A lone lysine stands out from a loop of this target, a lipoyl-binding domain-containing protein from Paucilactobacillus. The rest of the site is a mixture of acidic, polar and hydrophobic residues, and the binder facing it is an antibody Fv. Every structure and outcome here is computed rather than measured, so the predicted effects on binding may be mistaken.

Target sequence: MNEQQLKQLITDLAALDFVHAKIKLDDFELELERPDTTSQFTQQKQTRGDVIVVKSPMIGIFHVNEAPLQVGQRVETGMTVGQIESMKLFNEVTSPASGIVERVLCEDGQTVEYDQPLIEIREGA

Starting antibody: VH: QVQLLESGAELARPGASVKLSCKASGYTFTASWMQWVRQRPGQGLEWIGAIFPGSGSTRYSQKFKGKATLTADTSSSTASMQLSSLASEDSAVYYCARRYRAIFYWGQGTSVTVSS VL: DIQMTQSPSSLSASLGGKVTITCKANQDVMEYVAWYQHKPGKGPRLLIYYADDLASGISSRFSGSGSGRDYSFSISNLEPEDAATYYCLQLWSIDATFGGGTKLEIK

Modelled complex:
Amino acid sequence: MNEQQLKQLITDLAALDFVHAKIKLDDFELELERPDTTSQFTQQKQTRGDVIVVKSPMIGIFHVNEAPLQVGQRVETGMTVGQIESMKLFNEVTSPASGIVERVLCEDGQTVEYDQPLIEIREGA
Amino acid sequence: QVQLLESGAELARPGASVKLSCKASGYTFTASWMQWVRQRPGQGLEWIGAIFPGSGSTRYSQKFKGKATLTADTSSSTASMQLSSLASEDSAVYYCARRYRAIFYWGQGTSVTVSS
Amino acid sequence: DIQMTQSPSSLSASLGGKVTITCKANQDVMEYVAWYQHKPGKGPRLLIYYADDLASGISSRFSGSGSGRDYSFSISNLEPEDAATYYCLQLWSIDATFGGGTKLEIK
Repeated sequence: MNEQQLKQLITDLAALDFVHAKIKLDDFELELERPDTTSQFTQQKQTRGDVIVVKSPMIGIFHVNEAPLQVGQRVETGMTVGQIESMKLFNEVTSPASGIVERVLCEDGQTVEYDQPLIEIREGA
Repeated sequence: QVQLLESGAELARPGASVKLSCKASGYTFTASWMQWVRQRPGQGLEWIGAIFPGSGSTRYSQKFKGKATLTADTSSSTASMQLSSLASEDSAVYYCARRYRAIFYWGQGTSVTVSS
Repeated sequence: DIQMTQSPSSLSASLGGKVTITCKANQDVMEYVAWYQHKPGKGPRLLIYYADDLASGISSRFSGSGSGRDYSFSISNLEPEDAATYYCLQLWSIDATFGGGTKLEIK
């Protein structure tokens, strides 16, 4: 199978409505996976605000608040969601939006990279 | 003031289990990692593992996986470590310590003696 | 999987002298190194944190330095009370790691 045939096969498969596909032809094996669009469509019928991802502004160590944020908790714009310890300094990370915490993606003491997701907030709630 | 009150000395037979406790006060128990450390006679300090009581998340040194089990009871602000399948080499002083940022705040230690 | 190699394992020195203890990490630990004093029957006592910061209430006879993988700890103007075992500790990872320790005797 040459490069153009493979590209065409992937293009044709992407047009089909599947979550997981596995194709095996002699010595060739191709496995494709994407998010379950059926489940997404069902859930997306319920009107929800945008999901805002609060990201680390720097490389460092993530620290939770004294009262750690939990899923389902309401936050307001400018509220501290945690701190990044970098170069022995503690830098507050604030929420850019008001809404409900949907996911907490880092634990206390976890090292983080620049732009690493920390929490997800559902805006407008 | 951070205070960690550890349970009393333990004497056990080989093959038994013991449960050590560490009652915390003076800080938000659910928002700090609790460390466990041992020192065998004539040996250095060994990090056993840690628990984050707010989530129940645990971390273990590879050496202590299967030996130590860390738990926390947030209603009593008490962290516990169960040591299983005790052998003579598990005779040691065991410390709990609260980590806040880059500092450990230590308990006084609990002596465990395993003898035939 | 951070490891701390501490040297020397034991050390003997005279009153009023100076000693230096080193720790070498197997990777960059970003100056997240603490130094502890440990005496029998007592919990470990913090002396230095963040590689070079003196802990509250600790004599300025104790000092630390270093960066990257290489860290040093010194005690100047030795006193009899300095006889103890000393440990480095890395705190860059949640999985903390002690050095092997240095037993200091005062002759």

H: and L: mark residues of the antibody's heavy and light chains, and residues without a prefix belong to the target. Numbering runs sequentially along each chain. Each round makes a replacement in the incumbent, the best design so far.

## Round 1: L:E31→I

Q: In CDR-L1, L:E31 forms a salt bridge with that lysine, K88. What does L:E31→I do?

A: Predicted affinity rises, and this becomes the incumbent. The isoleucine rests against K88 and L:D53 comes into contact with it too, while a backbone hydrogen bond between L:Y50 and K88 disappears. Lysine has a long hydrocarbon stem beneath its charged tip. With L:D52 already pairing with the charge, covering the stem may be worth more than another acid.

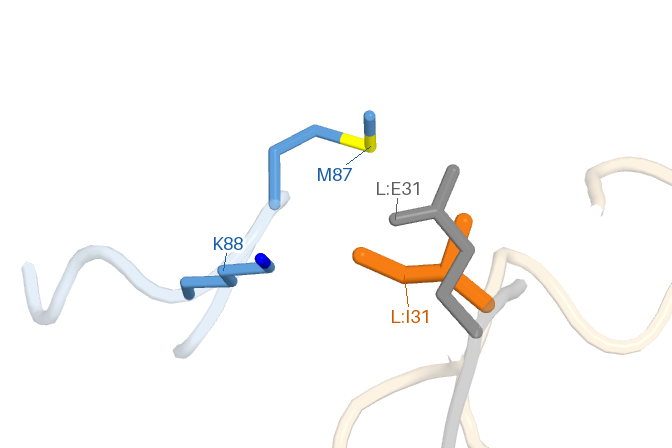
L:E31→I beside M87 and K88, with the old side chain in gray, the new one in orange and target residues in blue. In every panel, a dashed line is a polar contact in that particular model; the text follows the consensus of the predictions, so the two can differ.

## Round 2: H:F52→L

Q: The ring of H:F52, in CDR-H2, lies against V64 and D108. How does H:F52→L fare?

A: It is expected to hurt. Leucine touches E107 in place of those partners. E107 loses its salt bridge with H:R59 and its contact with H:W33, and L:D53 parts from K88. The broad ring probably fills this space in a way that a smaller, branched side chain cannot.

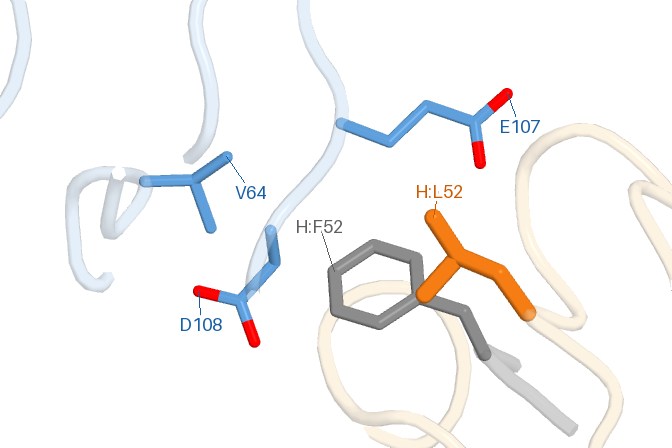
H:F52→L with V64, E107 and D108.

## Round 3: H:T28→D

Q: H:T28 in CDR-H1 nestles against E66 and hydrogen-bonds to it. What follows from H:T28→D?

A: Predicted affinity falls. The aspartate hardly reaches E66, and the hydrogen bond is gone. A hydroxyl that can donate to glutamate has given way to a carboxylate that likely repels it.

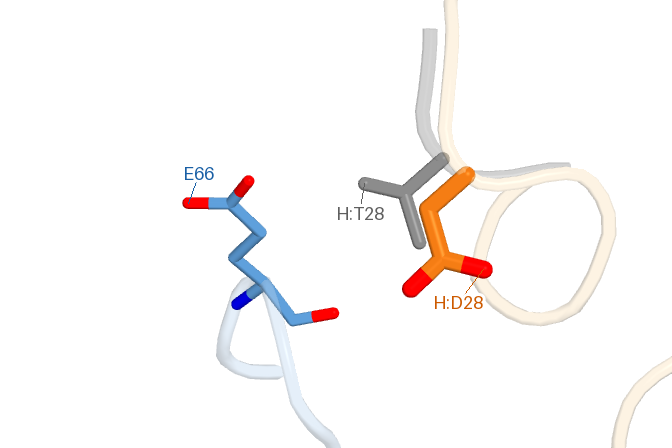
H:T28→D next to E66.

## Round 4: L:I94→R

Q: L:I94 in CDR-L3 lies along E107, G109 and Q110. What is the effect of L:I94→R?

A: The predicted effect is positive, and the arginine is carried forward. It forms a salt bridge with E107 while staying against G109 and Q110. H:W33 gains a hydrogen bond to D108 but leaves E107, H:S57 loses its hydrogen bond to E107, and H:A31 loses touch with P68. Arginine seems to suit this acidic loop because its stem preserves packing while its tip supplies the opposite charge.

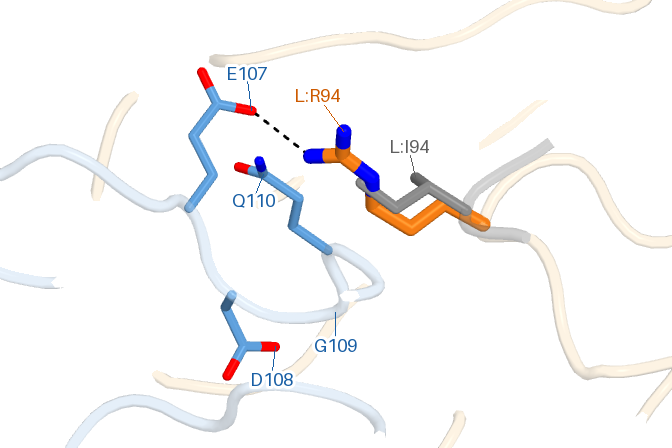
L:I94→R beside the stretch from E107 to Q110.

## Round 5: L:R94→Y

Q: L:R94 now pairs with E107 and leans on G109 and Q110. What happens with L:R94→Y?

A: This is predicted to impair binding. Tyrosine lies along the whole stretch from E107 to Q110 and hydrogen-bonds to the backbone of E107, D108 and Q110. The salt bridge is lost, however, and these neutral contacts apparently do not make up for it.

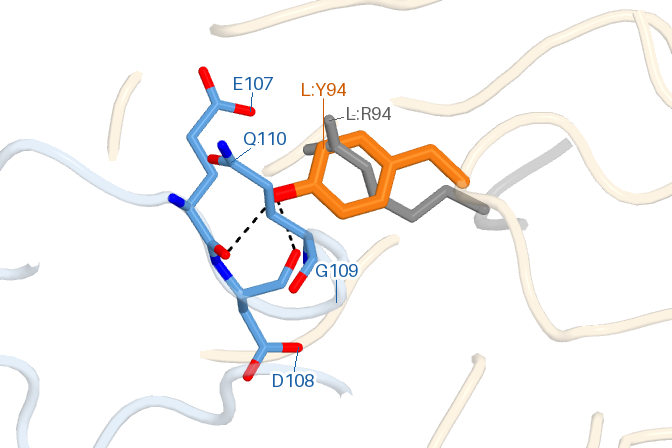
L:R94→Y with E107, D108, G109 and Q110.

## Round 6: L:R94→A

Q: Starting again from the arginine, with its bridge to E107 and contacts at G109 and Q110, what does L:R94→A bring?

A: Predicted affinity decreases. Alanine only grazes G109. H:R59 picks up a salt bridge with E107, but that seems too little to offset losing both charge and packing at position 94.

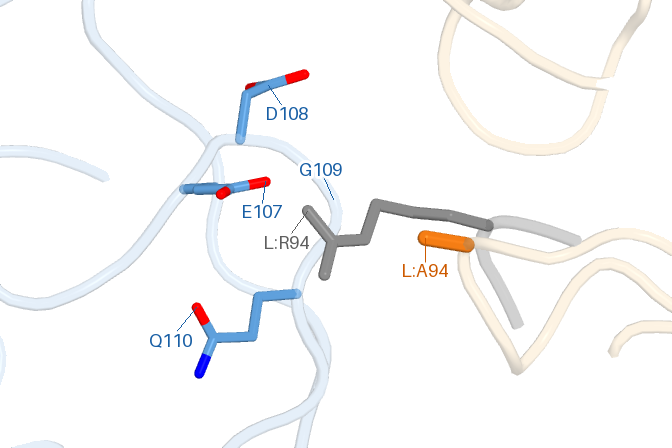
L:R94→A facing residues E107 to Q110.

## Round 7: H:W33→T

Q: H:W33 in CDR-H1 presses against D108 and hydrogen-bonds to both its side chain and its backbone. How does H:W33→T compare?

A: The predicted effect is negative. Threonine makes only marginal contact with D108, although elsewhere H:S57 regains its hydrogen bond to E107 and L:Y50 settles against E85. Tryptophan offers a wide surface and a hydrogen-bond donor together, and threonine is probably too short to deliver either.

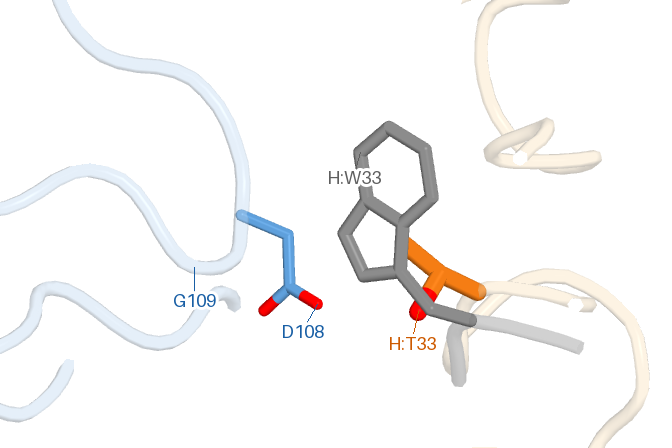
H:W33→T near D108 and G109.

## Round 8: L:R94→E

Q: L:R94→E reverses the charge of the residue that bridges to E107 and touches G109 and Q110. What is the result?

A: The reversal is expected to hurt. Glutamate still lies against G109 and Q110, but the salt bridge goes, and L:I31 loses a contact with M87. An acid beside E107 and D108 is likely repelled. Taken together, the variants here suggest that positive charge is what sets arginine apart.

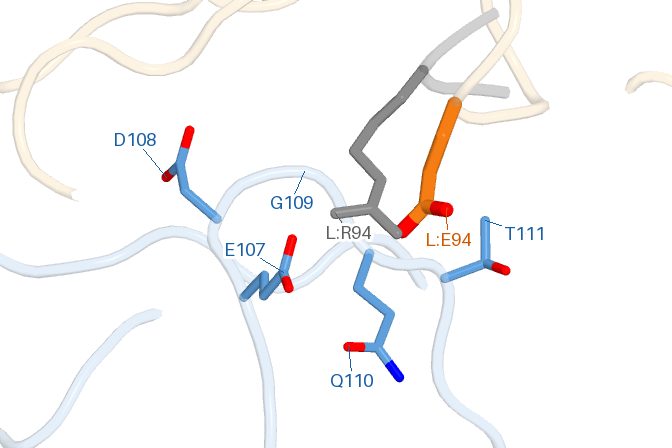
L:R94→E alongside residues E107 to T111.

## Round 9: H:R99→T

Q: H:R99 in CDR-H3 only brushes I61. Does H:R99→T make a difference?

A: It does: predicted affinity falls. Threonine has no lasting contact with the target, but so faint a loss hardly explains the result. The arginine may support the loop's shape or add useful charge near an acidic surface.

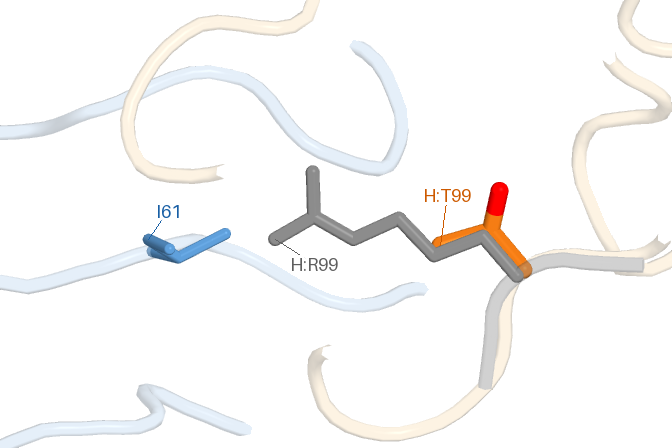
H:R99→T and the nearby I61.

## Round 10: H:R101→I

Q: Further along CDR-H3, H:R101 rests on the ring of F90. What comes of H:R101→I?

A: The replacement is predicted to impair binding. Isoleucine also touches F90, so the contacts leave the reason open. Arginine's flat, charged end may suit the aromatic ring, or the nearby E85, better than plain hydrocarbon does.

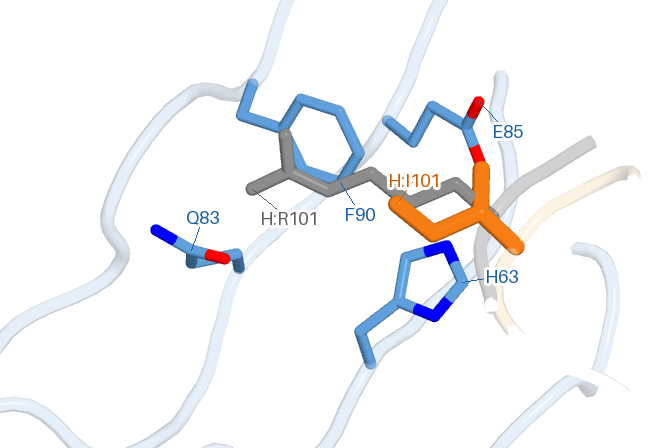
H:R101→I among H63, Q83, E85 and F90.

## Round 11: L:Y50→V

Q: L:Y50 in CDR-L2 hydrogen-bonds to E85 and lies against K88. Where does L:Y50→V lead?

A: Predicted affinity is about the same, so the incumbent keeps its tyrosine. Valine holds on to K88 but cannot bond to E85. New hydrogen bonds, from H:R101 to Q83 and from L:Y32 to the K88 backbone, may compensate.

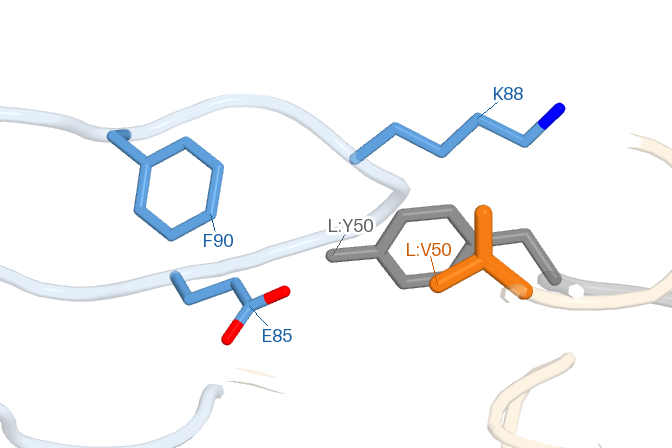
L:Y50→V with E85, K88 and F90.

## Round 12: L:Y50→K

Q: With L:Y50 still bonded to E85 and touching K88, what does L:Y50→K do?

A: Predicted affinity decreases. Lysine forms a salt bridge with E85 and stays against K88, and L:Y32 gains a hydrogen bond to the M87 backbone. These contacts look favorable and do not account for the drop. One possibility is that a positive charge is costly so close to K88, a cost that neutral tyrosine and valine both avoid.

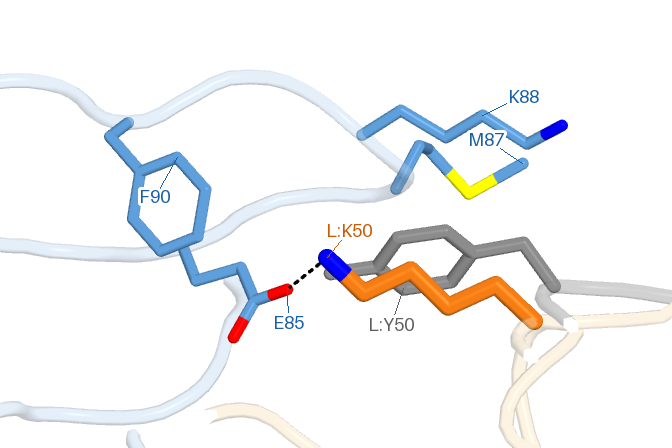
L:Y50→K amid E85, M87, K88 and F90.

## Round 13: H:A31→V

Q: The small H:A31 in CDR-H1 touches just E66. What changes with H:A31→V?

A: Predicted affinity increases, making this the new incumbent. Valine keeps E66 and also reaches V64 and P68. Its extra carbons probably fill spare room against these hydrophobic loop residues.

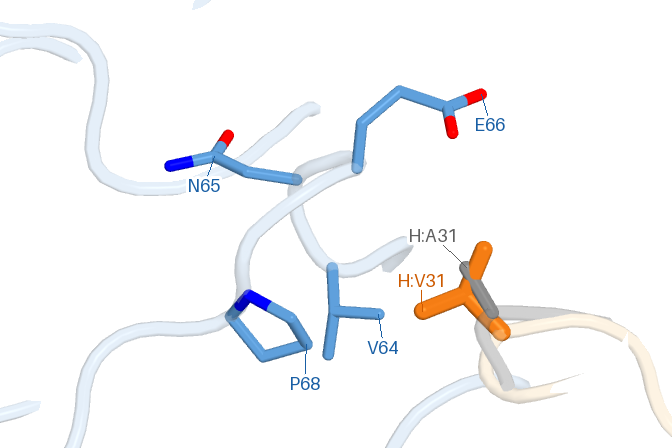
H:A31→V beside V64, N65, E66 and P68.

## Round 14: H:G54→F

Q: H:G54 in CDR-H2 has no side chain and no consistent contact with the target. How does H:G54→F turn out?

A: It is predicted to improve binding and joins the incumbent. The ring lies against P68 and Q70, and neighboring H:F52 renews its contact with V64. Aromatic rings often stack well on proline, so the gain plausibly comes from covering surface that glycine leaves unused.

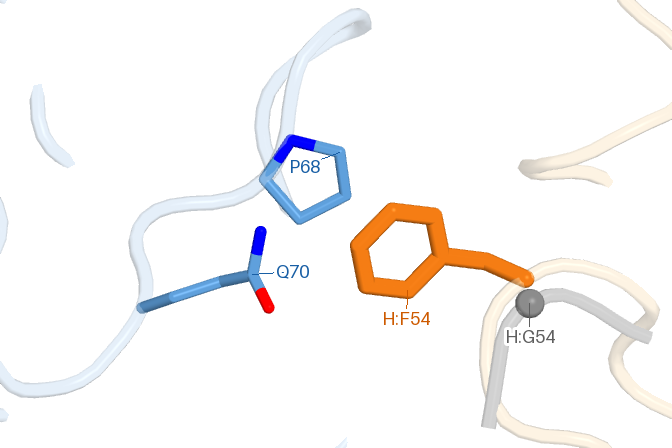
H:G54→F with P68 and Q70.

## Round 15: H:T28→S

Q: H:T28 still sits against E66 and hydrogen-bonds to it. What about H:T28→S?

A: The predicted effect is neutral, and threonine stays. Serine keeps the hydrogen bond but gives up the packing. Set beside the aspartate result, this suggests that the hydroxyl matters more than the methyl group.

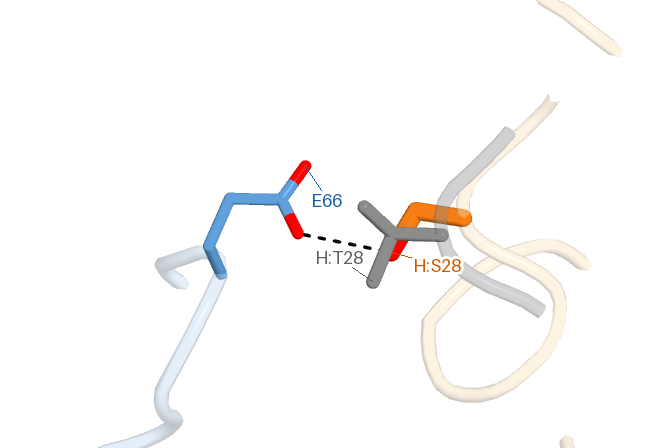
H:T28→S next to E66.

## The resulting antibody

The best design overall is the one from round 14, carrying L:E31→I + L:I94→R + H:A31→V + H:G54→F. Its predicted binding is far better than that of the start, and its interface is modelled with confidence.

Final sequence: VH: QVQLLESGAELARPGASVKLSCKASGYTFTVSWMQWVRQRPGQGLEWIGAIFPFSGSTRYSQKFKGKATLTADTSSSTASMQLSSLASEDSAVYYCARRYRAIFYWGQGTSVTVSS VL: DIQMTQSPSSLSASLGGKVTITCKANQDVMIYVAWYQHKPGKGPRLLIYYADDLASGISSRFSGSGSGRDYSFSISNLEPEDAATYYCLQLWSRDATFGGGTKLEIK

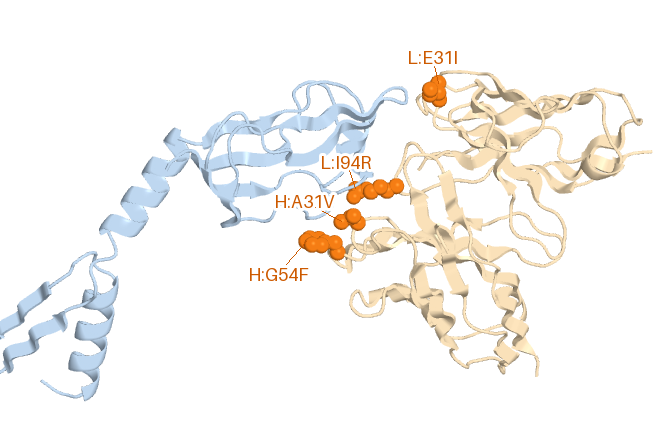
The final complex, with the target in pale blue, the antibody in pale orange and the side chains that differ from the start as orange spheres.

## What this target wants

Around K88, the predictions favor hydrophobic cover from L:I31, with L:D52 and L:D53 pairing with the charge. L:50 accepts tyrosine or valine. Nearby, L:Y32 contacts I61 and E85, and L:W92 covers I59 to I61 and T111, though neither position is varied here.

At the acidic E107 and D108, they favor arginine at L:94 and the large rings of H:W33 and H:F52. Along V64 to Q70, they favor added hydrophobic bulk from H:V31 and H:F54, plus a hydroxyl at H:28 for E66. Both CDR-H3 arginines, H:R99 and H:R101, look worth keeping despite their modest contacts.

The predictions argue against acids facing E66 or E107, lysine at L:50, and smaller side chains in place of the heavy-chain rings at 33 and 52. They also caution against judging by contacts alone: a new salt bridge or extra hydrogen bonds can come with weaker predicted binding.